Designing a minibinder against Pseudomonas single-stranded DNA-binding protein

Target, Pseudomonas single-stranded DNA-binding protein (possibly one domain of it): MSNVTIKVSITASCTYRSGTSGAGKPYTMAEAYAHLPGCDFPQKFSYYCRSEQEVLPTGDYEVPLKGEVKDGRVVFDLDPRQGRRVSSEIRQAPAAAPKAAGA

Starting binder, 89 residues: GELEKILDELYDRLDDIFIQFIDILAENGLDDDEIEKLANFFMFNAYTNYESAERYFRKYLGGGNDKARRVLREFERVKREIQEVKAKS

Co-folded model of the target and the binder:
């Protein structure tokens, strides 16, 4: 059985958002792009982080695609935090920026 | 262009829905590890597999209080709007 990885890109335009929910639960959510098989364009999505410390820097990542059967359906999970940053010519990647207020 | 801006606004609304979903999970007594697993699972699927995400939102929210019902309705509305925008592109 082979392991499947998905390329995830975190670009300079990707932002993250943190705060405290109405019930007092701290949250952090960050943007990324998944390059899914059969799709010509990357799909934007958000991933959950325990804190801003887990927000991934810009770069390309190889992320394990995990399949599960839930309620009789095959579903997939993709968590960029479980991925591996692939090498690049860039020595140091900048951190993803916090989400700015809309124009 | 214009369709891209509309999608970005819809994705922002989707993230707002997830913040409320996290609240509901916490109010129902799930611990941090359970919330993290469910949040990651639903967030990826909501962007990539809307039918599966909607099914699981209904499973977790369908028997809930008024807040949970409002969150589910908003998710269904945002999902339809995203699907409509993508169909035009």
């Amino acid at each position: 059985m082979s392991n499947v990885t998905i390329k995830v890109s975190i670009t300079a335009s990707c932002t993250y958002r943190s705060g405290t929910s109405g019930a007092g639960k701290p949250y952090t959510m960050a943007e990324a792009y998944a390059h899914l098989p059969g799709c010509d364009f990357p799909q934007k999505f958000s991933y959950y982080c325990r804190s801003e410390q887990e927000v991934l820097p810009t770069g390309d990542y190889e992320v394990p695609l995990k399949g599960e059967v839930k309620d009789g359906r095959v579903v997939f999970d993709l968590d960029p935090r479980q991925g591996r940053r692939v090498s690049s010519e860039i020595r140091q990647a900048p951190a993803a920026a916090p989400k700015a207020a809309g124009a | 262009g214009e369709l891209e801006k509309i999608l970005d606004e819809l994705y922002d609304r989707l993230d707002d829905i997830f913040i409320q979903f996290i609240d509901i999970l916490a109010e129902n007594g799930l611990d941090d590890d359970e919330i993290e697993k469910l949040a990651n699972f639903f967030m990826f699927n909501a962007y990539t597999n809307y039918e599966s995400a909607e099914r699981y939102f209904r499973k977790y929210l369908g028997g809930g209080n008024d807040k949970a019902r409002r969150v589910l309705r908003e998710f269904e509305r945002v999902k339809r709007e995203i699907q409509e925008v993508k169909a035009k592109s």

The binder meets a site made largely of strands. Its helix 1 lies against target S21, Y27 and M29, helix 2 runs along target K44 to R50 and V75 to L78, and helix 3 reaches target K70 and R73. Every structure and binding outcome here is a prediction from computer-built complexes, and none is measured.

The first design makes three mutations in helix 2: E36->D, A39->M and N40->Q. All three original residues touch target Y48, and E36 also forms salt bridges with target R50 and R81. The design ranks better than the start and becomes the current lead. D36 keeps both bridges and M39 stays against target Y48. Q40 retains the hydrogen bond to the target Y48 backbone, adds one to the L78 backbone, and meets target Y47 and D79. The longer amide may help by linking two stretches of the target, but its effect is not isolated.

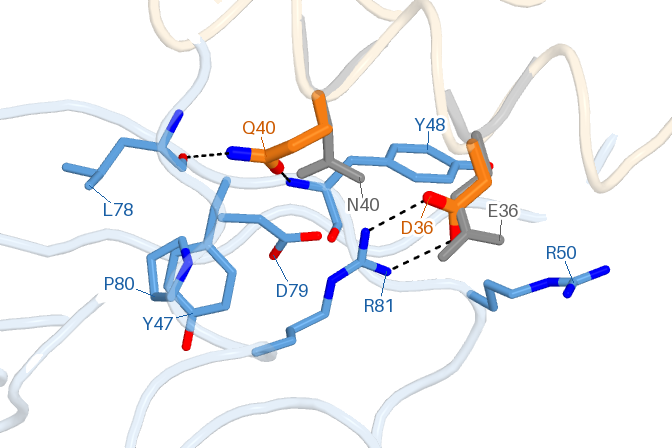
N40->Q and E36->D near target Y48, R50, L78 and R81, with old side chains gray, new ones orange and target residues blue. The close-ups each come from a single predicted structure, whose polar contacts are dashed; the description keeps to bonds found in a majority of the models.

D32->W, Q40->R and M43->E also fall in helix 2. D32 pairs with target K25, Q40 bonds to the target backbone, and M43 rests on target M29 and S46 to Y48. Binding is predicted to be weaker. W32 touches target K25 without a salt bridge. R40 trades its backbone bonds for a bridge to target E54, close to the positive R50 and R81. E43 bonds to target S46 but brings charge into a fairly nonpolar patch. Any of these could be costly.

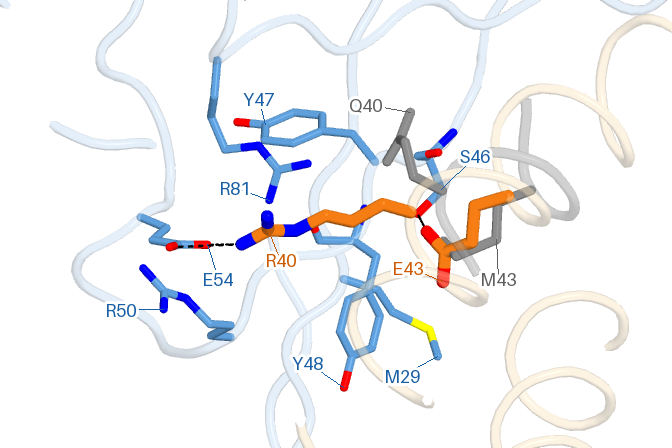
Q40->R and M43->E among target M29, S46, R50, E54 and R81.

D23->G removes a helix 1 side chain that hydrogen-bonds to target S21 and the backbone of G22 and A23. The mutation is predicted to be neutral and is not kept. Glycine bonds to target S21 through its own backbone, which suggests that the aspartate's bonds offer little net gain.

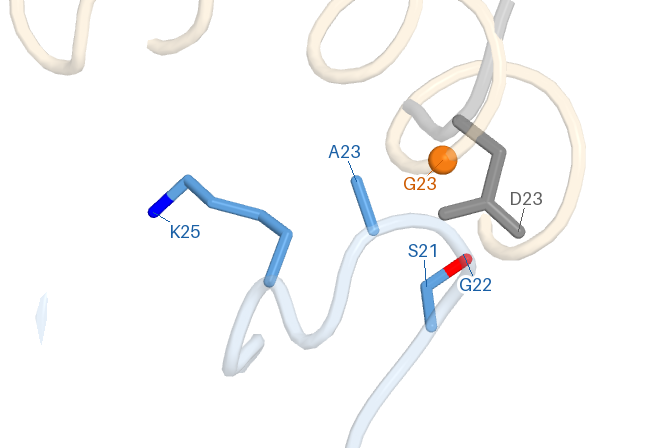
D23->G beside target S21, G22 and A23.

M39->F puts a ring where methionine lies against target Y48. This design ranks far worse. F39 still touches that tyrosine, but binder I22 loses contact with it, and binder M43 loses both target Y47 and Y48. The rigid ring probably crowds neighbors that a small or flexible side chain leaves in place.

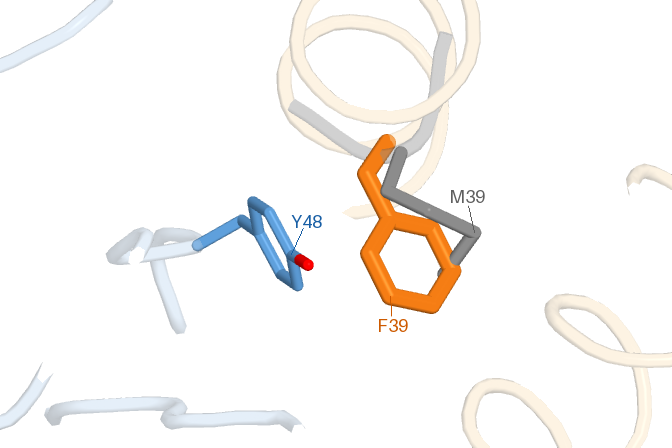
M39->F next to target Y48.

I22->Y and N45->G come together. In helix 1, I22 contacts target K25, Y27 and Y48, while in helix 2, N45 bonds to the backbone of target F76. By the model, the result is much less likely to bind. Y22 keeps its partners, reaches target S21 and bonds to the P26 backbone, whereas G45 makes no lasting contact. The lost asparagine bond, a helix loosened by glycine, or the tyrosine's bulk could be responsible.

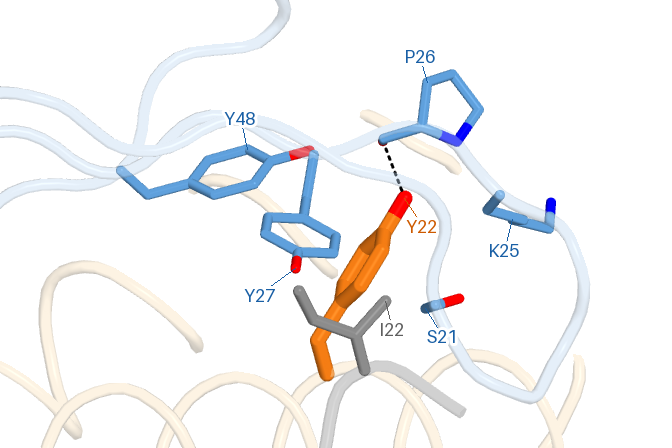
I22->Y with target S21, K25, P26, Y27 and Y48.

Another pair is I35->W and Y56->D. I35 in helix 2 only grazes target K25 and Y48. Y56 in helix 3 leans on target K70 and V75 and bonds to the K70 backbone. The pair is predicted to be strongly deleterious. W35 engages both of its neighbors, but binder I22 and D36 lose target Y48, and D56 is left with only a salt bridge to target K70. Crowding around target Y48 is a plausible cause, as is the shorter side chain at binder position 56.

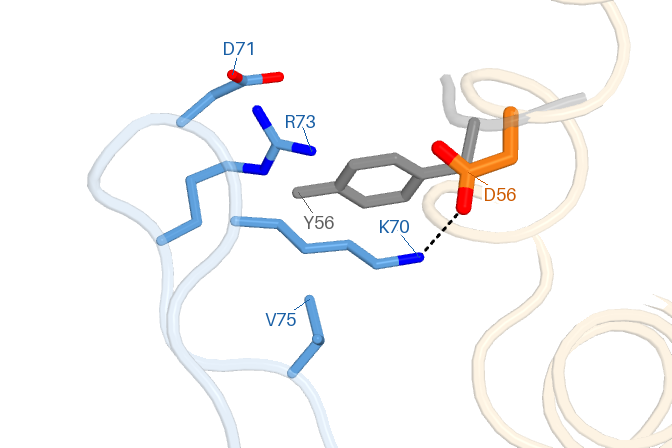
Y56->D near target K70, R73 and V75.

Q40->L and M43->Q replace the amide bonded to the target Y48 and L78 backbones and the methionine lying across target M29 and S46 to Y48. The design ranks worse. L40 still touches target Y47 and D79, but its side chain cannot hydrogen-bond. Q43 bonds to target S46 while giving up M29 and Y48. Polarity seems better placed at binder position 40 than at 43, though the two effects cannot be separated.

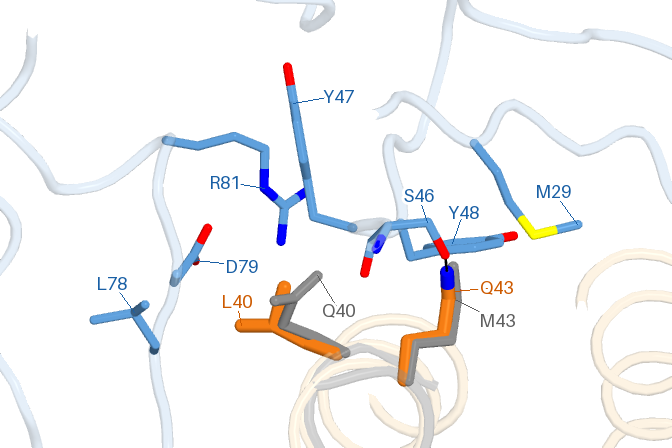
Q40->L and M43->Q with target M29, S46, Y48 and L78.

D32->E lengthens the acid paired with target K25. Predicted binding is about the same, so the current lead stands. E32 merely brushes target K25 and R50, implying that the original bridge contributes little.

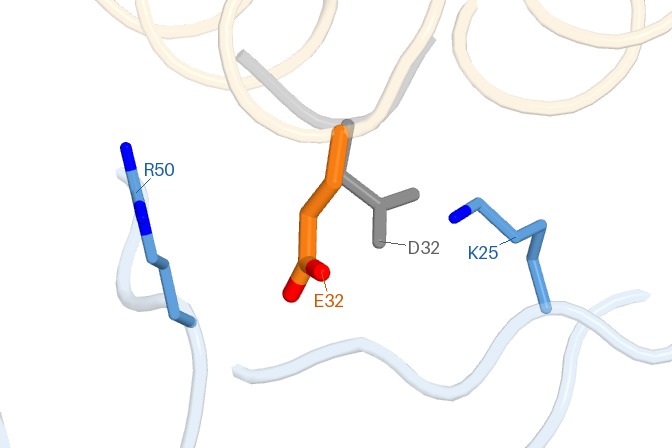
D32->E near target K25 and R50.

The next design combines F18->M, where a helix 1 ring touches target M29, with N45->R, where the amide bonds to the target F76 backbone. It is predicted to bind more weakly. M18 keeps its contact, and R45 exchanges the backbone bond for contact with target V75 and a salt bridge to D77. Binder Q40 also loses its bond to target Y48, so the long arginine may unsettle helix 2, although M18 could contribute.

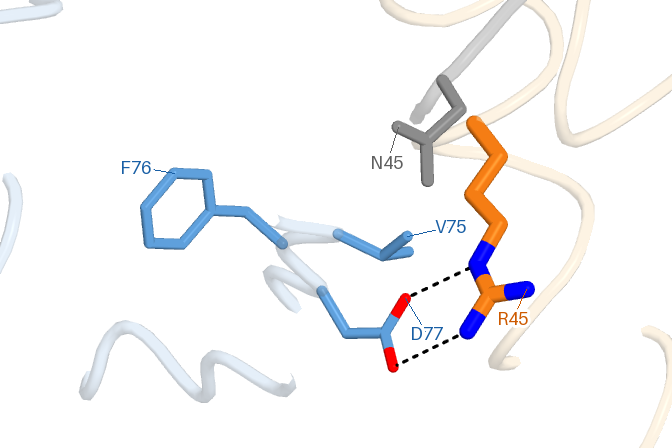
N45->R beside target V75, F76 and D77.

I19->V trims a helix 1 side chain that sits on target S21, Y27 and M29. The ranking hardly moves, and isoleucine is retained. Valine no longer reaches target M29, apparently a dispensable contact when other binder residues cover that methionine.

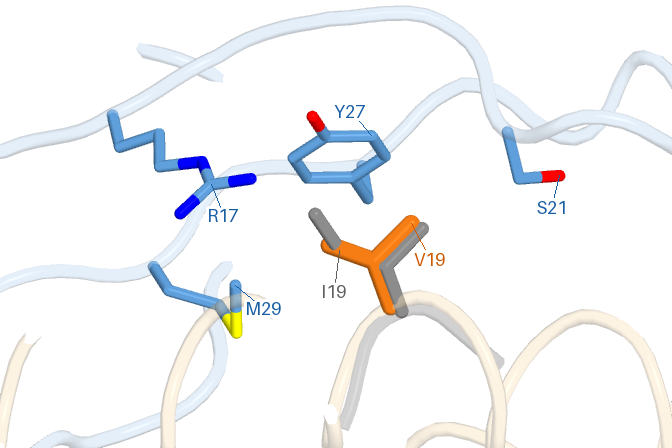
I19->V with target S21, Y27 and M29.

D8->R reverses a charge early in helix 1 that pairs with target K44. The predicted effect is neutral, leaving the current lead unchanged. R8 sits near that lysine but bridges to target E31, so one ion pair may simply substitute for another.

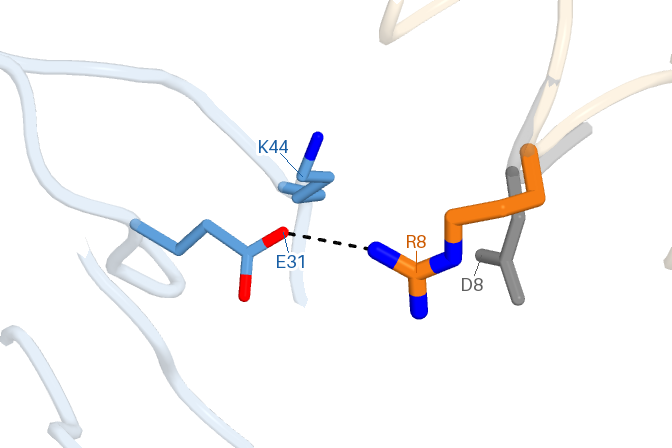
D8->R near target E31 and K44.

D23->I places a branched hydrocarbon where aspartate bonds to target S21, G22 and A23. Much weaker binding is predicted. I23 touches only target S21 and makes no hydrogen bond. Binder I19 loses that serine, and binder D8 and Y11 lose target K44. Since glycine is tolerated here, the likely problem is nonpolar bulk against the loop shifting helix 1.

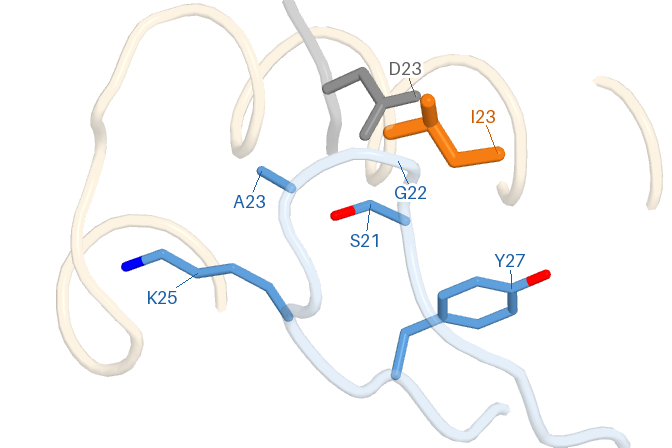
D23->I beside target S21, G22 and A23.

M39->F, F41->Y and F44->P all alter helix 2. M39 touches target Y48, F41 touches target V75, and F44 lies on target F45, D77 and L78. The combination ranks far worse. F39 adds target M29 and Y41 bonds to target K70, but P44 keeps only L78, and binder Q40 and M43 lose target Y47. Proline probably distorts the helix, though M39->F carries a large penalty even alone.

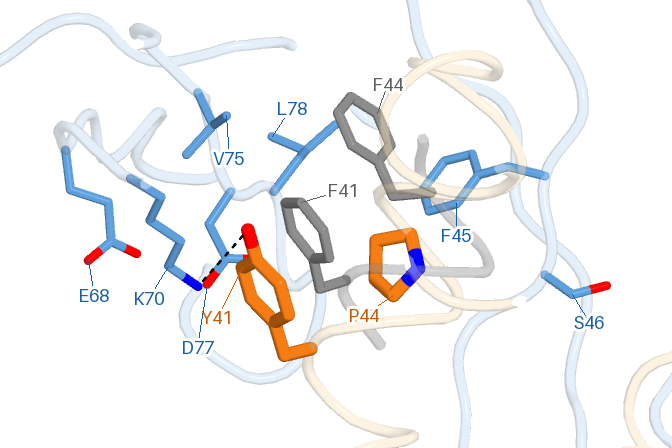
F41->Y and F44->P among target F45, K70, D77 and L78.

D15->Q changes a helix 1 residue touching target M29, and K37->N changes a helix 2 residue with no stable target partner. Together they rank about level with the current lead and are not carried forward. Q15 keeps its contact and bonds to target S46, while N37 stays unengaged. Aspartate makes the same bond in several other designs, so glutamine probably adds little.

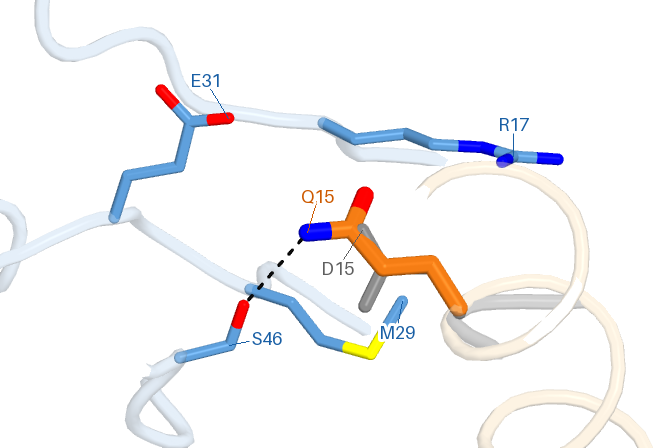
D15->Q with target R17, M29 and S46.

D36->S removes the helix 2 acid that bridges target R50 and R81, while R55->E reverses a helix 3 charge lying against target R73. The model makes this design far less likely to bind. It cannot be placed reliably on the target, so no new contacts explain the result. Losing the arginine bridges is a reasonable suspect, but neither mutation is tested alone.

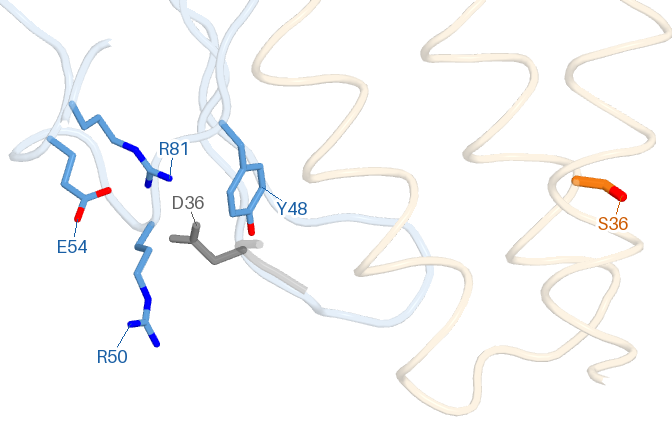
D36->S, overlaid on the pose of the current lead, near target Y48, R50 and R81.

S52->E replaces a helix 3 serine that only skims target V75. It is predicted to be beneficial and joins the current lead. E52 settles against that valine and forms a salt bridge with target R73. Glutamate seems to suit the spot because its methylenes cover the valine while its tip reaches the arginine.

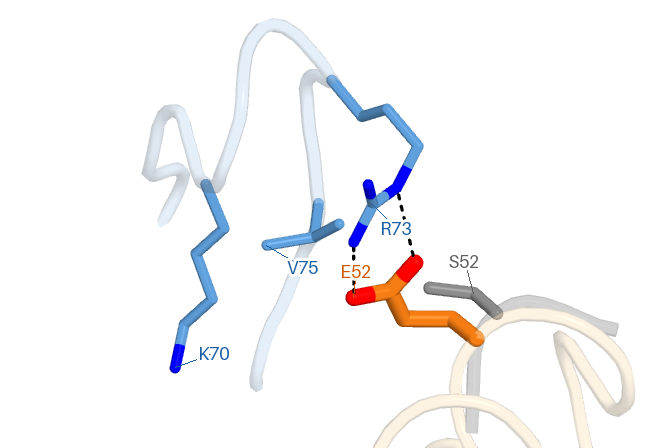
S52->E with target K70, R73 and V75.

A26->D and Y56->E introduce acids where helix 1 touches target K25 and helix 3 touches target K70. The design is predicted to bind more tightly and becomes the current lead. Each acid forms a salt bridge with its lysine, so charge matching is the likely benefit, though neither can be credited alone. D56 makes the same bridge in the earlier design with W35, which points to the tryptophan or the shorter acid as the difficulty there.

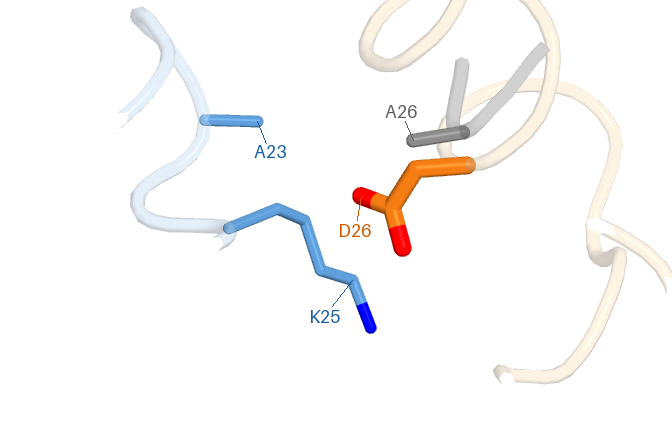
A26->D beside target A23 and K25.

F44->R swaps out the helix 2 ring nestled against target F45, F76, D77 and L78. It ranks far worse than the current lead. R44 bridges to target D77 but leaves both target phenylalanines, and binder Q40 loses its bond to target L78. The ion pair apparently cannot make up for the lost aromatic packing.

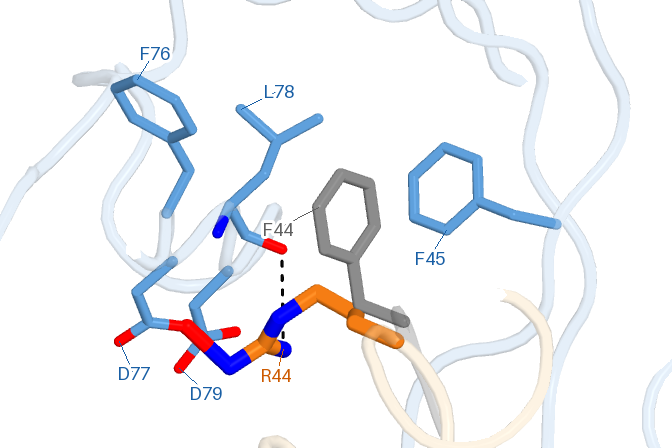
F44->R among target F45, F76, D77 and L78.

The best design overall carries A26->D, E36->D, A39->M, N40->Q, S52->E and Y56->E. It ranks far better than the start, and its interface is predicted with confidence.

Final binder: GELEKILDELYDRLDDIFIQFIDILDENGLDDDEIDKLMQFFMFNAYTNYEEAEREFRKYLGGGNDKARRVLREFERVKREIQEVKAKS

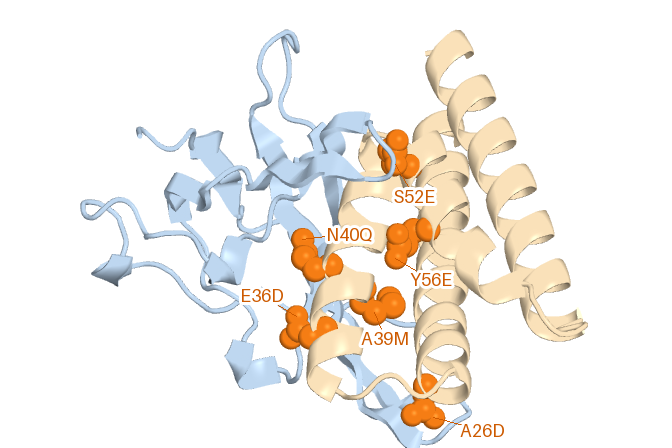
The whole final complex, with the target pale blue, the binder pale orange and side chains that differ from the start as orange spheres.

The predictions favor a nonpolar center edged with acids. In the center, binder F44 supplies a ring against target F45 and F76, while binder I22, M39 and M43 fit aliphatic side chains around target Y48. Neutral amides at binder Q40 and N45 bond to the target backbone. Around the edge, binder D26, D36, E52 and E56 meet target K25, the R50 and R81 pair, R73 and K70, respectively. Single mutations support M39, F44 and E52, whereas the other preferences are inferred from combinations.

Binder positions 8, 15, 19, 32 and 37 accept the substitutions tried without predicted gain. The model disfavors phenylalanine at 39, isoleucine at 23 and arginine at 44. Less certainly, it disfavors other large rings near target Y48, polar replacements for binder M43, and glycine or proline in helix 2. New salt bridges look most useful at the edge, where they leave the central packing and backbone bonds intact.